Engineer: What surface does this nanobody cover on its target, a class I SAM-dependent methyltransferase from Kiloniella?
Target: MDEIKEQNNQGDNGPDKWCDEVALRYVEKYGEHPINRLTAEQAQLEKSDYVLDIGCGSGSALRAAGEIVTTGELIGVDPSPVMVRVSQEESLCHPAFPRMRFLLGGAEAIPLSCDQVTVAWAINTFHHWEDIPLGLSEVQRVLKSGGRFIVVEEVFEDRIGMTPESVLHHLKEAGFECLDHYKTVADGAKMDVLTFRNLKI
Starting nanobody: QVQLQESGGGLVQPGGSLRLSCAASGDISDLERMGWYRQSPGKQRELVATILNDGYALHVYSVKGRFTISRENAKNAWYLQMNSLKPEDTGVYYCHAIFIFGPDSWGQGTQVTVSS

Computed backbone of the complex, before any changes:
């Protein structure tokens, strides 16, 4: 840890913070998982998509999506106030920052309007939802009709947690249609990627 | 649709100061953040500083300690105080508002020229 970084952060009680130093400290402590970039790259995004990252963490997947989405928008929601702040700080110098928003909220109460986004995803966060039916009704509400919802989970059949079959069951019960399911590897971890279409009228 | 109007640009010598103002008209109740960007000749528009709706301010490294973004809620106005200006600070400065629900808004820009 850099002593200069901590000194500058601790001594500044004004309206501004040291953006580069704060961002470096948070990246050092939290790191980034390559599944975030891989998900954005494989999501078949269009330049005009409005992308929602549910449980966005440091904003890594949205930063990767920002390289593809050039006329649409990038929206992150996270229930942790610390993560909402970190995502803004880590994205401050990213070229897509003018098209990004980072909001406090959870899947069960997404702070967006109906039909506001075209693609949404939950990367390793779906298994944390306390009320999955409610969260899915919120996703369906904010996602346009025919929009896509992508669930990514590091799940193996011999482990406790969210299996592809469980994800499929929840999504079908909530009124989504499964479009695709494939496996991928990110940083040595096996991931299931499931893509759904919102059947909302 | 929120409209933004910048003012306060001008010609100044190196080491001088300017204060830019951005006034918003319309409903800003769902504002997520306000920012100042600049565009130097032949370059892309780049962030200078941003201030979140709760008053949390961030500045890029190249202006840290010299520029301060602030807001005055009673007037729907935001400011960029620019001190110790350098020739590389020359450019058109734009204010930018991002909203939770509506489209973002850009001002039309104000020219800042730092020249001996």
């Amino acid at each position: 840890m850099d002593e200069i970084k901590e000194q500058n952060n601790q001594g500044d009680n004004g309206p501004d913070k040291w953006c580069d130093e704060v961002a470096l400290r948070y990246v050092e402590k939290y790191g980034e998982h390559p599944i975030n970039r891989l998900t954005a790259e494989q999501a078949q995004l269009e330049k005009s998509d409005y992308v929602l990252d549910i449980g966005c963490g440091s904003g890594s997947a949205l930063r990767a999506a920002g390289e593809i989405v050039t006329t649409g928008e990038l929206i992150g929601v996270d229930p942790s106030p610390v993560m909402v702040r970190v995502s803004q700080e880590e994205s401050l110098c990213h070229p897509a920052f003018p098209r990004m928003r980072f909001l406090l909220g959870g899947a069960e109460a997404i702070p967006l309007s109906c039909d506001q986004v075209t693609v949404a995803w939950a990367i390793n966060t779906f298994h944390h939802w306390e009320d999955i039916p409610l969260g899915l009704s919120e996703v369906q509400r904010v996602l346009k009709s025919g929009g896509r919802f992508i669930v990514v989970e590091e799940v193996f059949e011999d482990r406790i947690g969210m299996t592809p079959e469980s994800v499929l069951h929840h999504l079908k019960e909530a009124g989504f249609e499964c479009l695709d399911h494939y496996k991928t590897v990110a940083d040595g971890a096996k991931m299931d990627v499931l893509t759904f279409r919102n059947l909302k009228i | 649709q929120v409209q933004l109007q910048e003012s306060g640009g001008g010609l100044v010598q190196p080491g001088g100061s300017l204060r830019l103002s951005c006034a918003a008209s319309g409903d800003i109740s769902d504002l997520e953040r306000m920012g100042w960007y600049r565009q130097s000749p032949g370059k892309q528009r780049e962030l200078v500083a941003t201030i979140l709706n709760d008053g949390y301010a961030l500045h890029v490294y190249s202006v840290k300690g010299r520029f301060t973004i602030s807001r005055e809620n009673a007037k729907n106005a935001w400011y960029l105080q620019m001190n110790s200006l350098k020739p590389e600070d020359t450019g058109v400065y734009y204010c930018h508002a991002i909203f939770i629900f509506g489209p973002d808004s850009w001002g039309q820009g104000t020219q800042v020229t730092v020249s001996s």

Analyst: It covers a helix bearing Arg85, Gln88, Glu89 and Leu92, a loop with Phe97 and Pro98, and a strand from Met100 to Leu103. Numbering is sequential along each chain. Every structure is computed, and every effect comes from comparing predictions, not measurements.

Engineer: The first trial changes binder arginine 33 to glutamine and glycine 55 to glutamine. Arg33, in CDR1, rests on target Phe97 and hydrogen-bonds to the backbone of Phe97 and Met100; Gly55, in CDR2, has no lasting contact. Which way does predicted affinity move?

Analyst: Sharply downward, with no reliable pose. Glutamine may be too short to replace arginine's bonds, though either edit could be responsible.

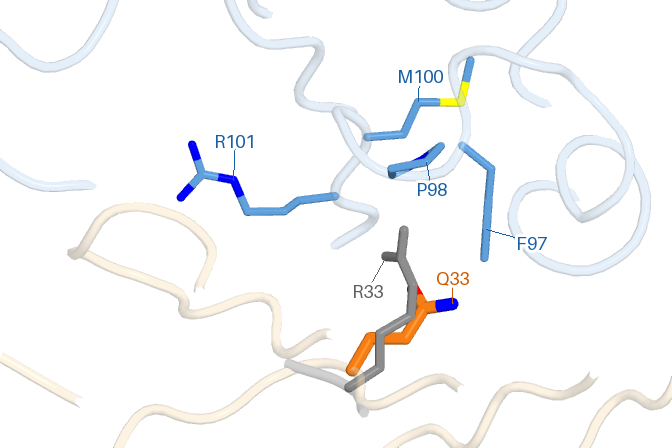
Arginine 33 to glutamine, overlaid on the baseline pose near target Phe97 and Met100, with the old side chain gray, the new orange and target residues blue. Throughout, dashed lines are the polar contacts of just the one model drawn; a bond that most other predictions lack is treated as absent in the text.

Engineer: Binder alanine 57 to valine and isoleucine 98 to tyrosine. Ala57, in CDR2, makes no steady contact; Ile98, in CDR3, lies against target Pro98 and Arg101. Keep or toss?

Analyst: Toss; predicted binding is much worse. The placement becomes uncertain. Tyrosine's ring may crowd that spot, but valine's effect cannot be separated.

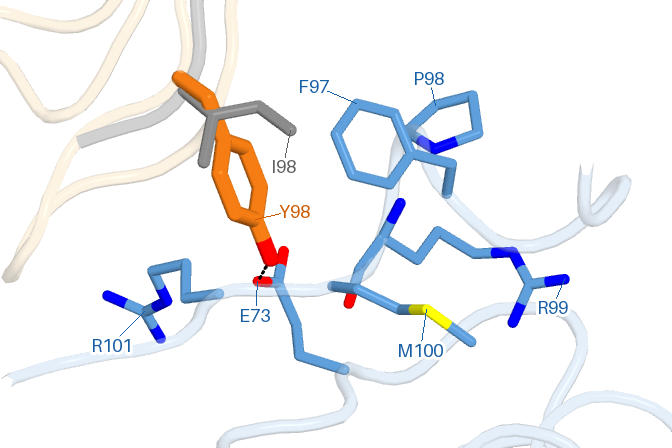
Isoleucine 98 to tyrosine, near target Pro98 and Arg101.

Engineer: Describe the predicted change from binder arginine 33 to lysine with tyrosine 56 to glutamine. Arg33 bonds to the target's backbone, while Tyr56, in CDR2, leans on target Arg85 and hydrogen-bonds to Glu89.

Analyst: Predicted affinity falls steeply, and no convincing complex emerges. Lysine retains the charge but lacks arginine's forked set of hydrogen-bond donors, and glutamine lacks tyrosine's ring. Either loss could matter.

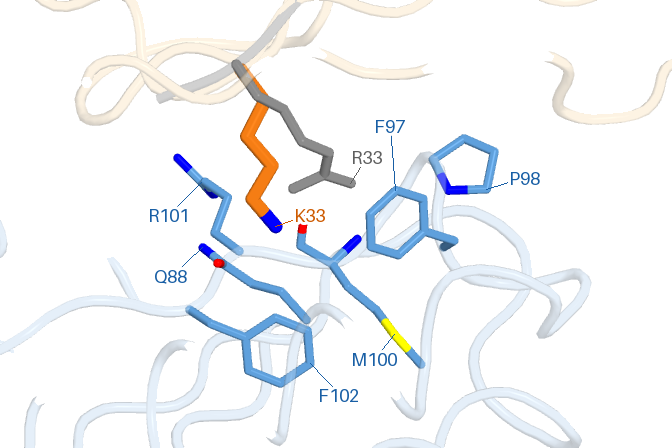
Arginine 33 to lysine, overlaid on the baseline pose near target Phe97 and Met100.

Engineer: Would arginine 33 to aspartate and tyrosine 56 to valine, at those same contacts, make the binder better?

Analyst: Probably not; it looks far worse, with no dependable pose. Aspartate cannot donate hydrogen bonds to backbone carbonyls, and valine has no hydroxyl for target Glu89, so both contacts may suffer.

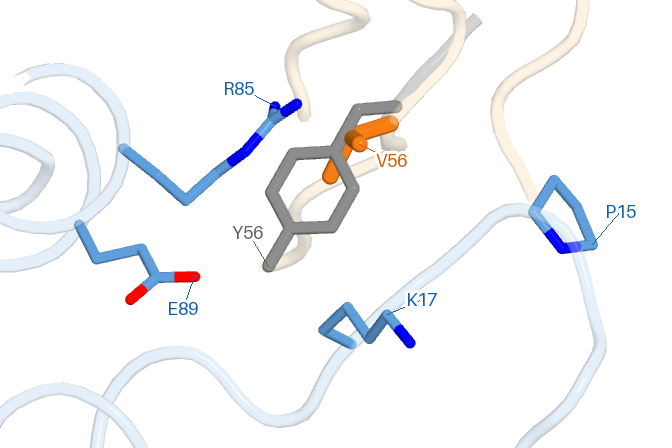
Tyrosine 56 to valine, overlaid on the baseline pose near target Arg85 and Glu89.

Engineer: Binder aspartate 54 to glutamine and alanine 57 to glutamate. Asp54, in CDR2, forms a salt bridge with target Arg85; Ala57 has no regular partner. Where does predicted affinity go?

Analyst: Far down, and the pose is unresolved. Neutral glutamine cannot form the salt bridge, a plausible cause, although the added glutamate may contribute.

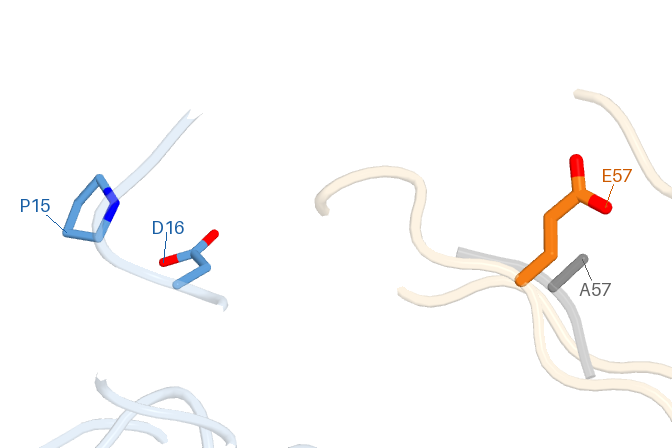
Alanine 57 to glutamate, near target Pro15 and Asp16.

Engineer: Binder glutamate 32 to aspartate and arginine 33 to tryptophan. Beside Arg33's backbone bonds, Glu32 touches target Arg101 and hydrogen-bonds to Gln88 and the Phe102 backbone. Keep or toss?

Analyst: Toss; computed binding worsens greatly, leaving no trustworthy pose. Aspartate shortens the reach, and rigid tryptophan probably cannot reproduce arginine's bonds.

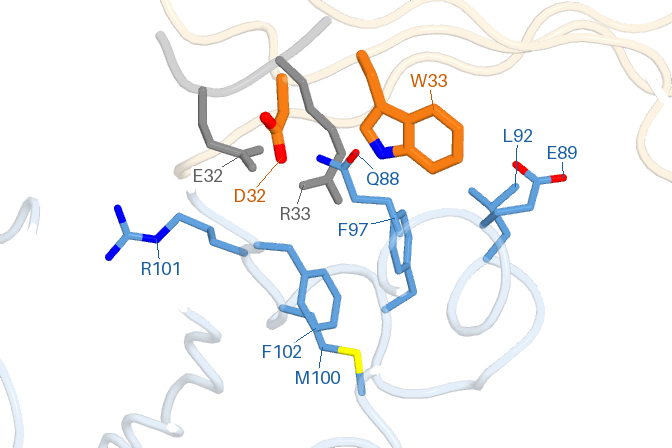
Glutamate 32 to aspartate and arginine 33 to tryptophan, near target Gln88, Phe97 and Arg101.

Engineer: What follows from binder arginine 33 to asparagine, at the target's Phe97 loop, with the noncontacting alanine 57 to methionine?

Analyst: Predicted affinity drops heavily, without a settled pose. Asparagine may not reach the backbone, though methionine's bulk is another possible cause.

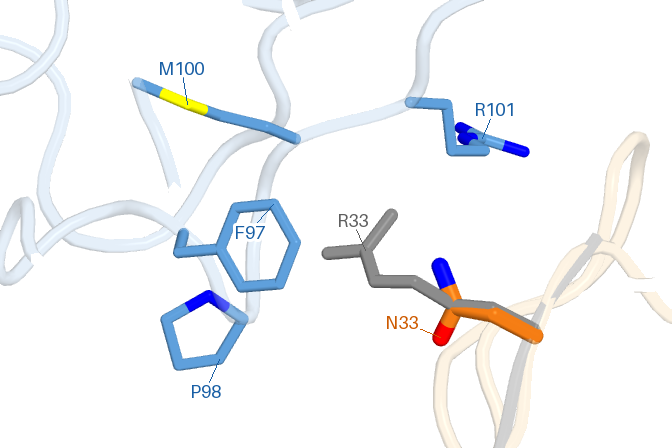
Arginine 33 to asparagine, overlaid on the baseline pose near target Phe97 and Met100.

Engineer: In CDR3, isoleucine 98 to leucine and aspartate 104 to asparagine. Ile98 touches target Pro98 and Arg101; Asp104 has no steady partner. Would these make the binder better?

Analyst: Probably, yes; predicted binding improves, and this becomes the baseline. Leu98 rests on Arg101, Asn104 hydrogen-bonds to the backbone of target Pro98, and binder Trp106 now meets that proline. Binder Glu32 loses its bond to Phe102. Asparagine's amide can donate a hydrogen bond where aspartate cannot, which may help, but neither edit is tested alone.

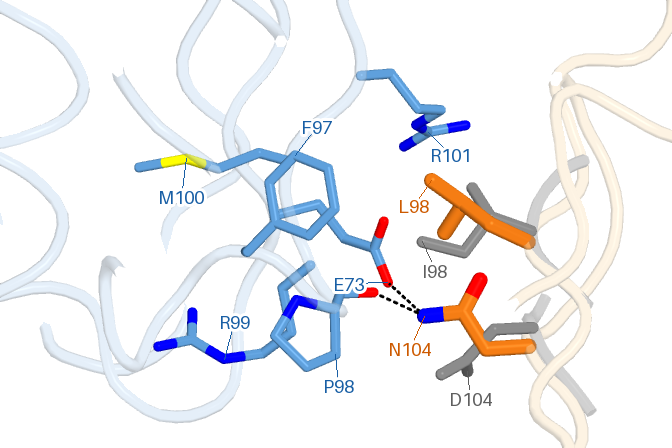
Isoleucine 98 to leucine and aspartate 104 to asparagine, near target Pro98 and Arg101.

Engineer: Binder glutamate 32 to glutamine and arginine 33 to methionine. Glu32 now only grazes target Gln88 and Arg101 through Leu103; Arg33 retains its backbone bonds. Which direction does predicted affinity take?

Analyst: Steeply downward, with no credible placement. Methionine is long but cannot donate those bonds. Every Arg33 replacement has come with another edit, yet their shared outcome suggests the arginine matters.

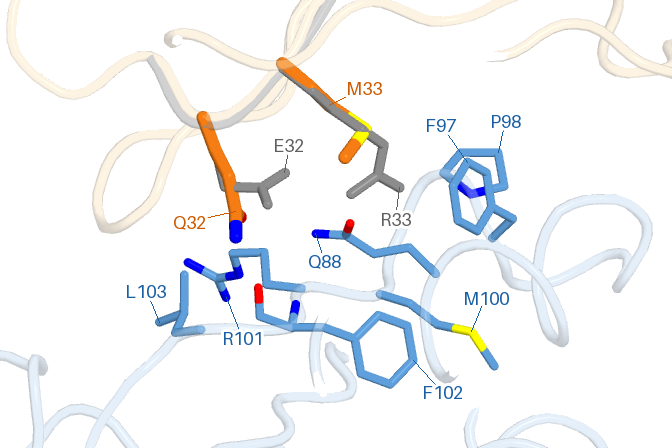
Glutamate 32 to glutamine and arginine 33 to methionine, overlaid on the baseline pose near target Phe97, Met100 and Arg101.

Engineer: Binder tyrosine 56 to threonine and phenylalanine 101 to tyrosine. Tyr56 engages target Arg85 and Glu89; Phe101, in CDR3, sits against target Leu112 and Ser113. Keep or toss?

Analyst: Toss; modelled binding is far worse. Thr56 still touches Arg85 but loses the Glu89 bond, and Tyr101 retains only Leu112. Like glutamine and valine, threonine probably lacks the tyrosine's reach, though the edit at 101 may also cost something.

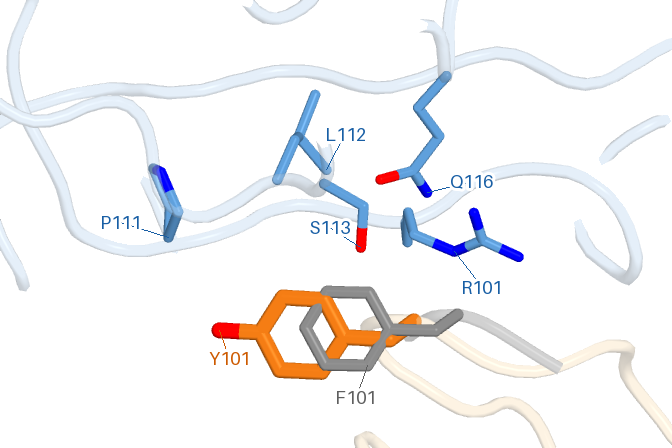
Phenylalanine 101 to tyrosine, near target Leu112 and Ser113.

Engineer: Describe the predicted effect of binder glutamate 32 to leucine and leucine 52 to glutamate. Glu32 merely brushes the target; Leu52, in CDR2, lies against target Gln88.

Analyst: Predicted affinity rises, making this the baseline. Leu32 nestles against target Arg101 and Leu103, while Glu52 keeps the Gln88 contact. The pose shifts, separating binder Leu47 from Phe97 and binder Ile100 from Leu103, and breaking Asn104's bond to Pro98. Leucine may suit the target's leucine and the hydrocarbon stretch of its arginine, but the gain belongs to the pair.

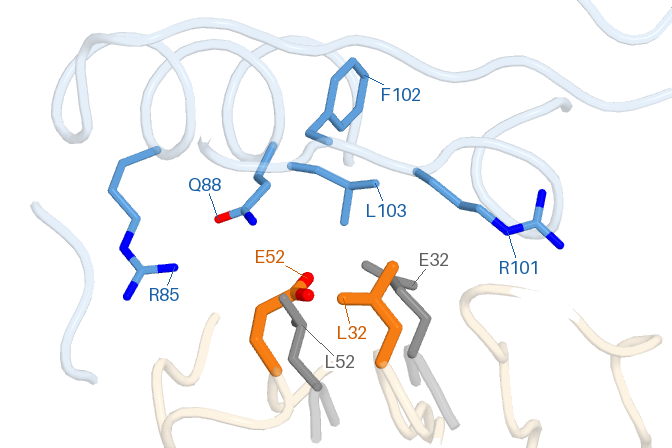
Glutamate 32 to leucine and leucine 52 to glutamate, near target Gln88, Arg101 and Leu103.

Engineer: Binder methionine 34 to isoleucine, histidine 59 to tyrosine and glycine 102 to proline. Met34, in CDR1, has no steady contact; His59, in CDR2, touches and hydrogen-bonds to target Asp12; Gly102, in CDR3, skims target Arg101. Would these improve it?

Analyst: Probably, yes; predicted binding is better, and all three enter the baseline. The pose moves again. Ile34 has no lasting contact, Tyr59 gives up Asp12 and just brushes Leu92, and Pro102 presses against target Tyr50 and Glu73. Binder Phe101 gains Gln116, and Asn104 bonds to Arg101. Proline may add surface and stiffen the loop, though its share is unknown.

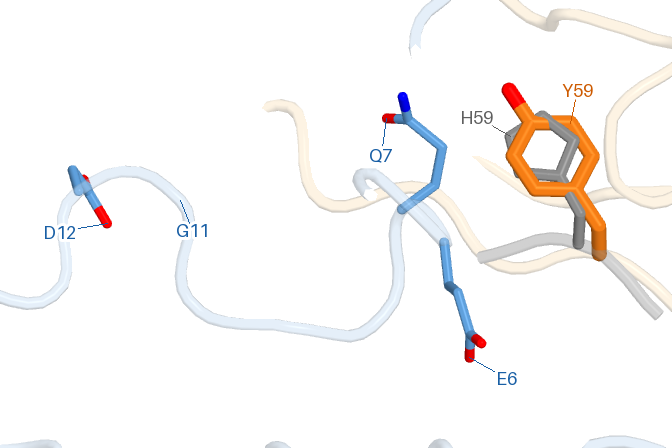
Histidine 59 to tyrosine, near target Gln7 and Asp12.

Engineer: In CDR2, leucine 58 to lysine and tyrosine 59 to isoleucine. Leu58 lies along target Gln88, Glu89 and Leu92; Tyr59 hardly reaches Leu92. Which way does predicted affinity move?

Analyst: Sharply downward. Lys58 keeps Glu89 and Leu92 but loses Gln88, and Ile59 touches target Gln7. Lysine forms no salt bridge with Glu89, so its charge may be poorly accommodated. The contacts alone don't explain so large a fall.

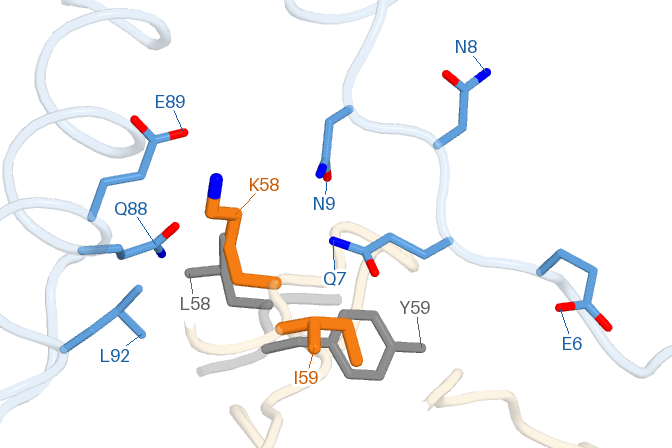
Leucine 58 to lysine and tyrosine 59 to isoleucine, near target Gln7, Glu89 and Leu92.

Engineer: Binder leucine 32 to glutamine, threonine 50 to phenylalanine and tyrosine 56 to glutamine. Leu32 touches target Arg101 and Leu103; Thr50, in CDR2, touches Phe97; Tyr56 engages Arg85 and Glu89. Keep or toss?

Analyst: Toss; predicted binding deteriorates badly, and no clear pose remains. Lost hydrophobic contact, crowding at Phe97 and the missing tyrosine are all possible causes.

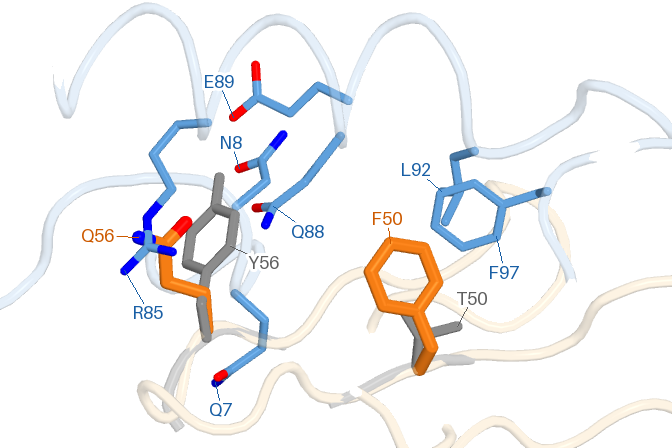
Threonine 50 to phenylalanine and tyrosine 56 to glutamine, overlaid on the baseline pose near target Arg85, Glu89 and Phe97.

Engineer: In CDR3, phenylalanine 99 to tyrosine and isoleucine 100 to proline. Both make backbone hydrogen bonds to target Arg101; Ile100 also bonds to Gln116 and touches Leu112. Describe the predicted change.

Analyst: Predicted affinity falls, so the baseline stands. Both Arg101 bonds survive, but Pro100 loses Gln116 and Leu112, and binder Asn104 trades a bond to target Glu73 for one to the Pro98 backbone. Proline has no backbone NH and restricts the loop, which may explain this, though tyrosine could contribute.

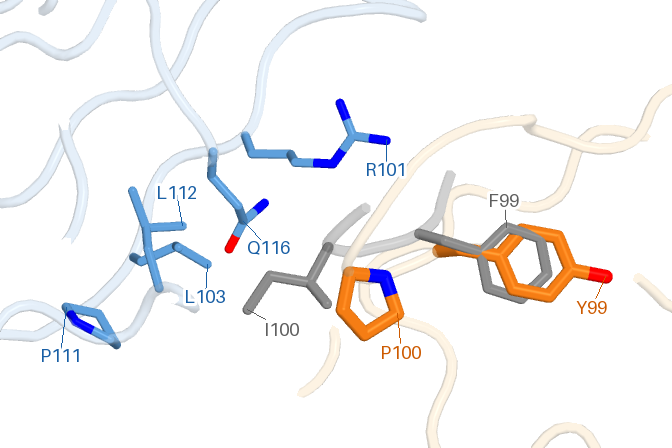
Phenylalanine 99 to tyrosine and isoleucine 100 to proline, near target Arg101, Leu112 and Gln116.

Engineer: Which design comes out best?

Analyst: The one carrying Leu32, Ile34, Glu52, Tyr59, Leu98, Pro102 and Asn104. It is predicted to bind far better than the start, with a confidently modelled interface.
Final nanobody: QVQLQESGGGLVQPGGSLRLSCAASGDISDLLRIGWYRQSPGKQRELVATIENDGYALYVYSVKGRFTISRENAKNAWYLQMNSLKPEDTGVYYCHALFIFPPNSWGQGTQVTVSS

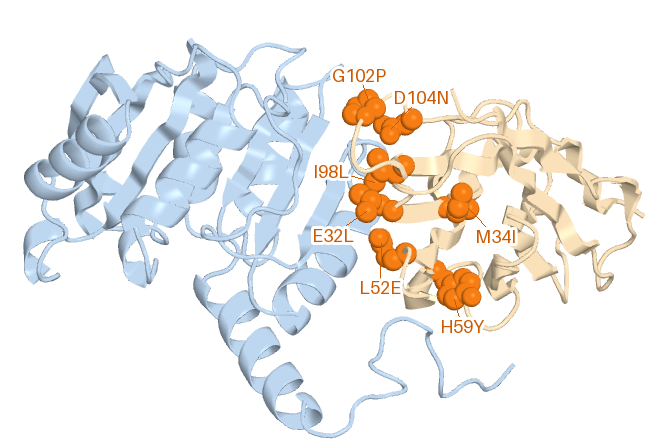
The final complex, with the target pale blue, the binder pale orange and side chains that differ from the start as orange spheres.

Engineer: What does this target want from a binder?

Analyst: The predictions favor binder Arg33 donating hydrogen bonds to the backbone of target Phe97 and Met100. Along the helix, they favor acidic Asp54 opposite Arg85, Tyr56 reaching Glu89, and hydrophobic Leu58 against Leu92. Around target Arg101, they favor leucines at binder positions 32 and 98, backbone bonds from 99 and 100, and an amide at 104, with Pro102 against target Tyr50 and Glu73.

They disfavor designs that replace Arg33 or Tyr56, neutralize Asp54, put a charge at 58, place aromatic rings at 50 or 98, or put proline at 100. Since every trial combines edits, each single-position preference remains an inference.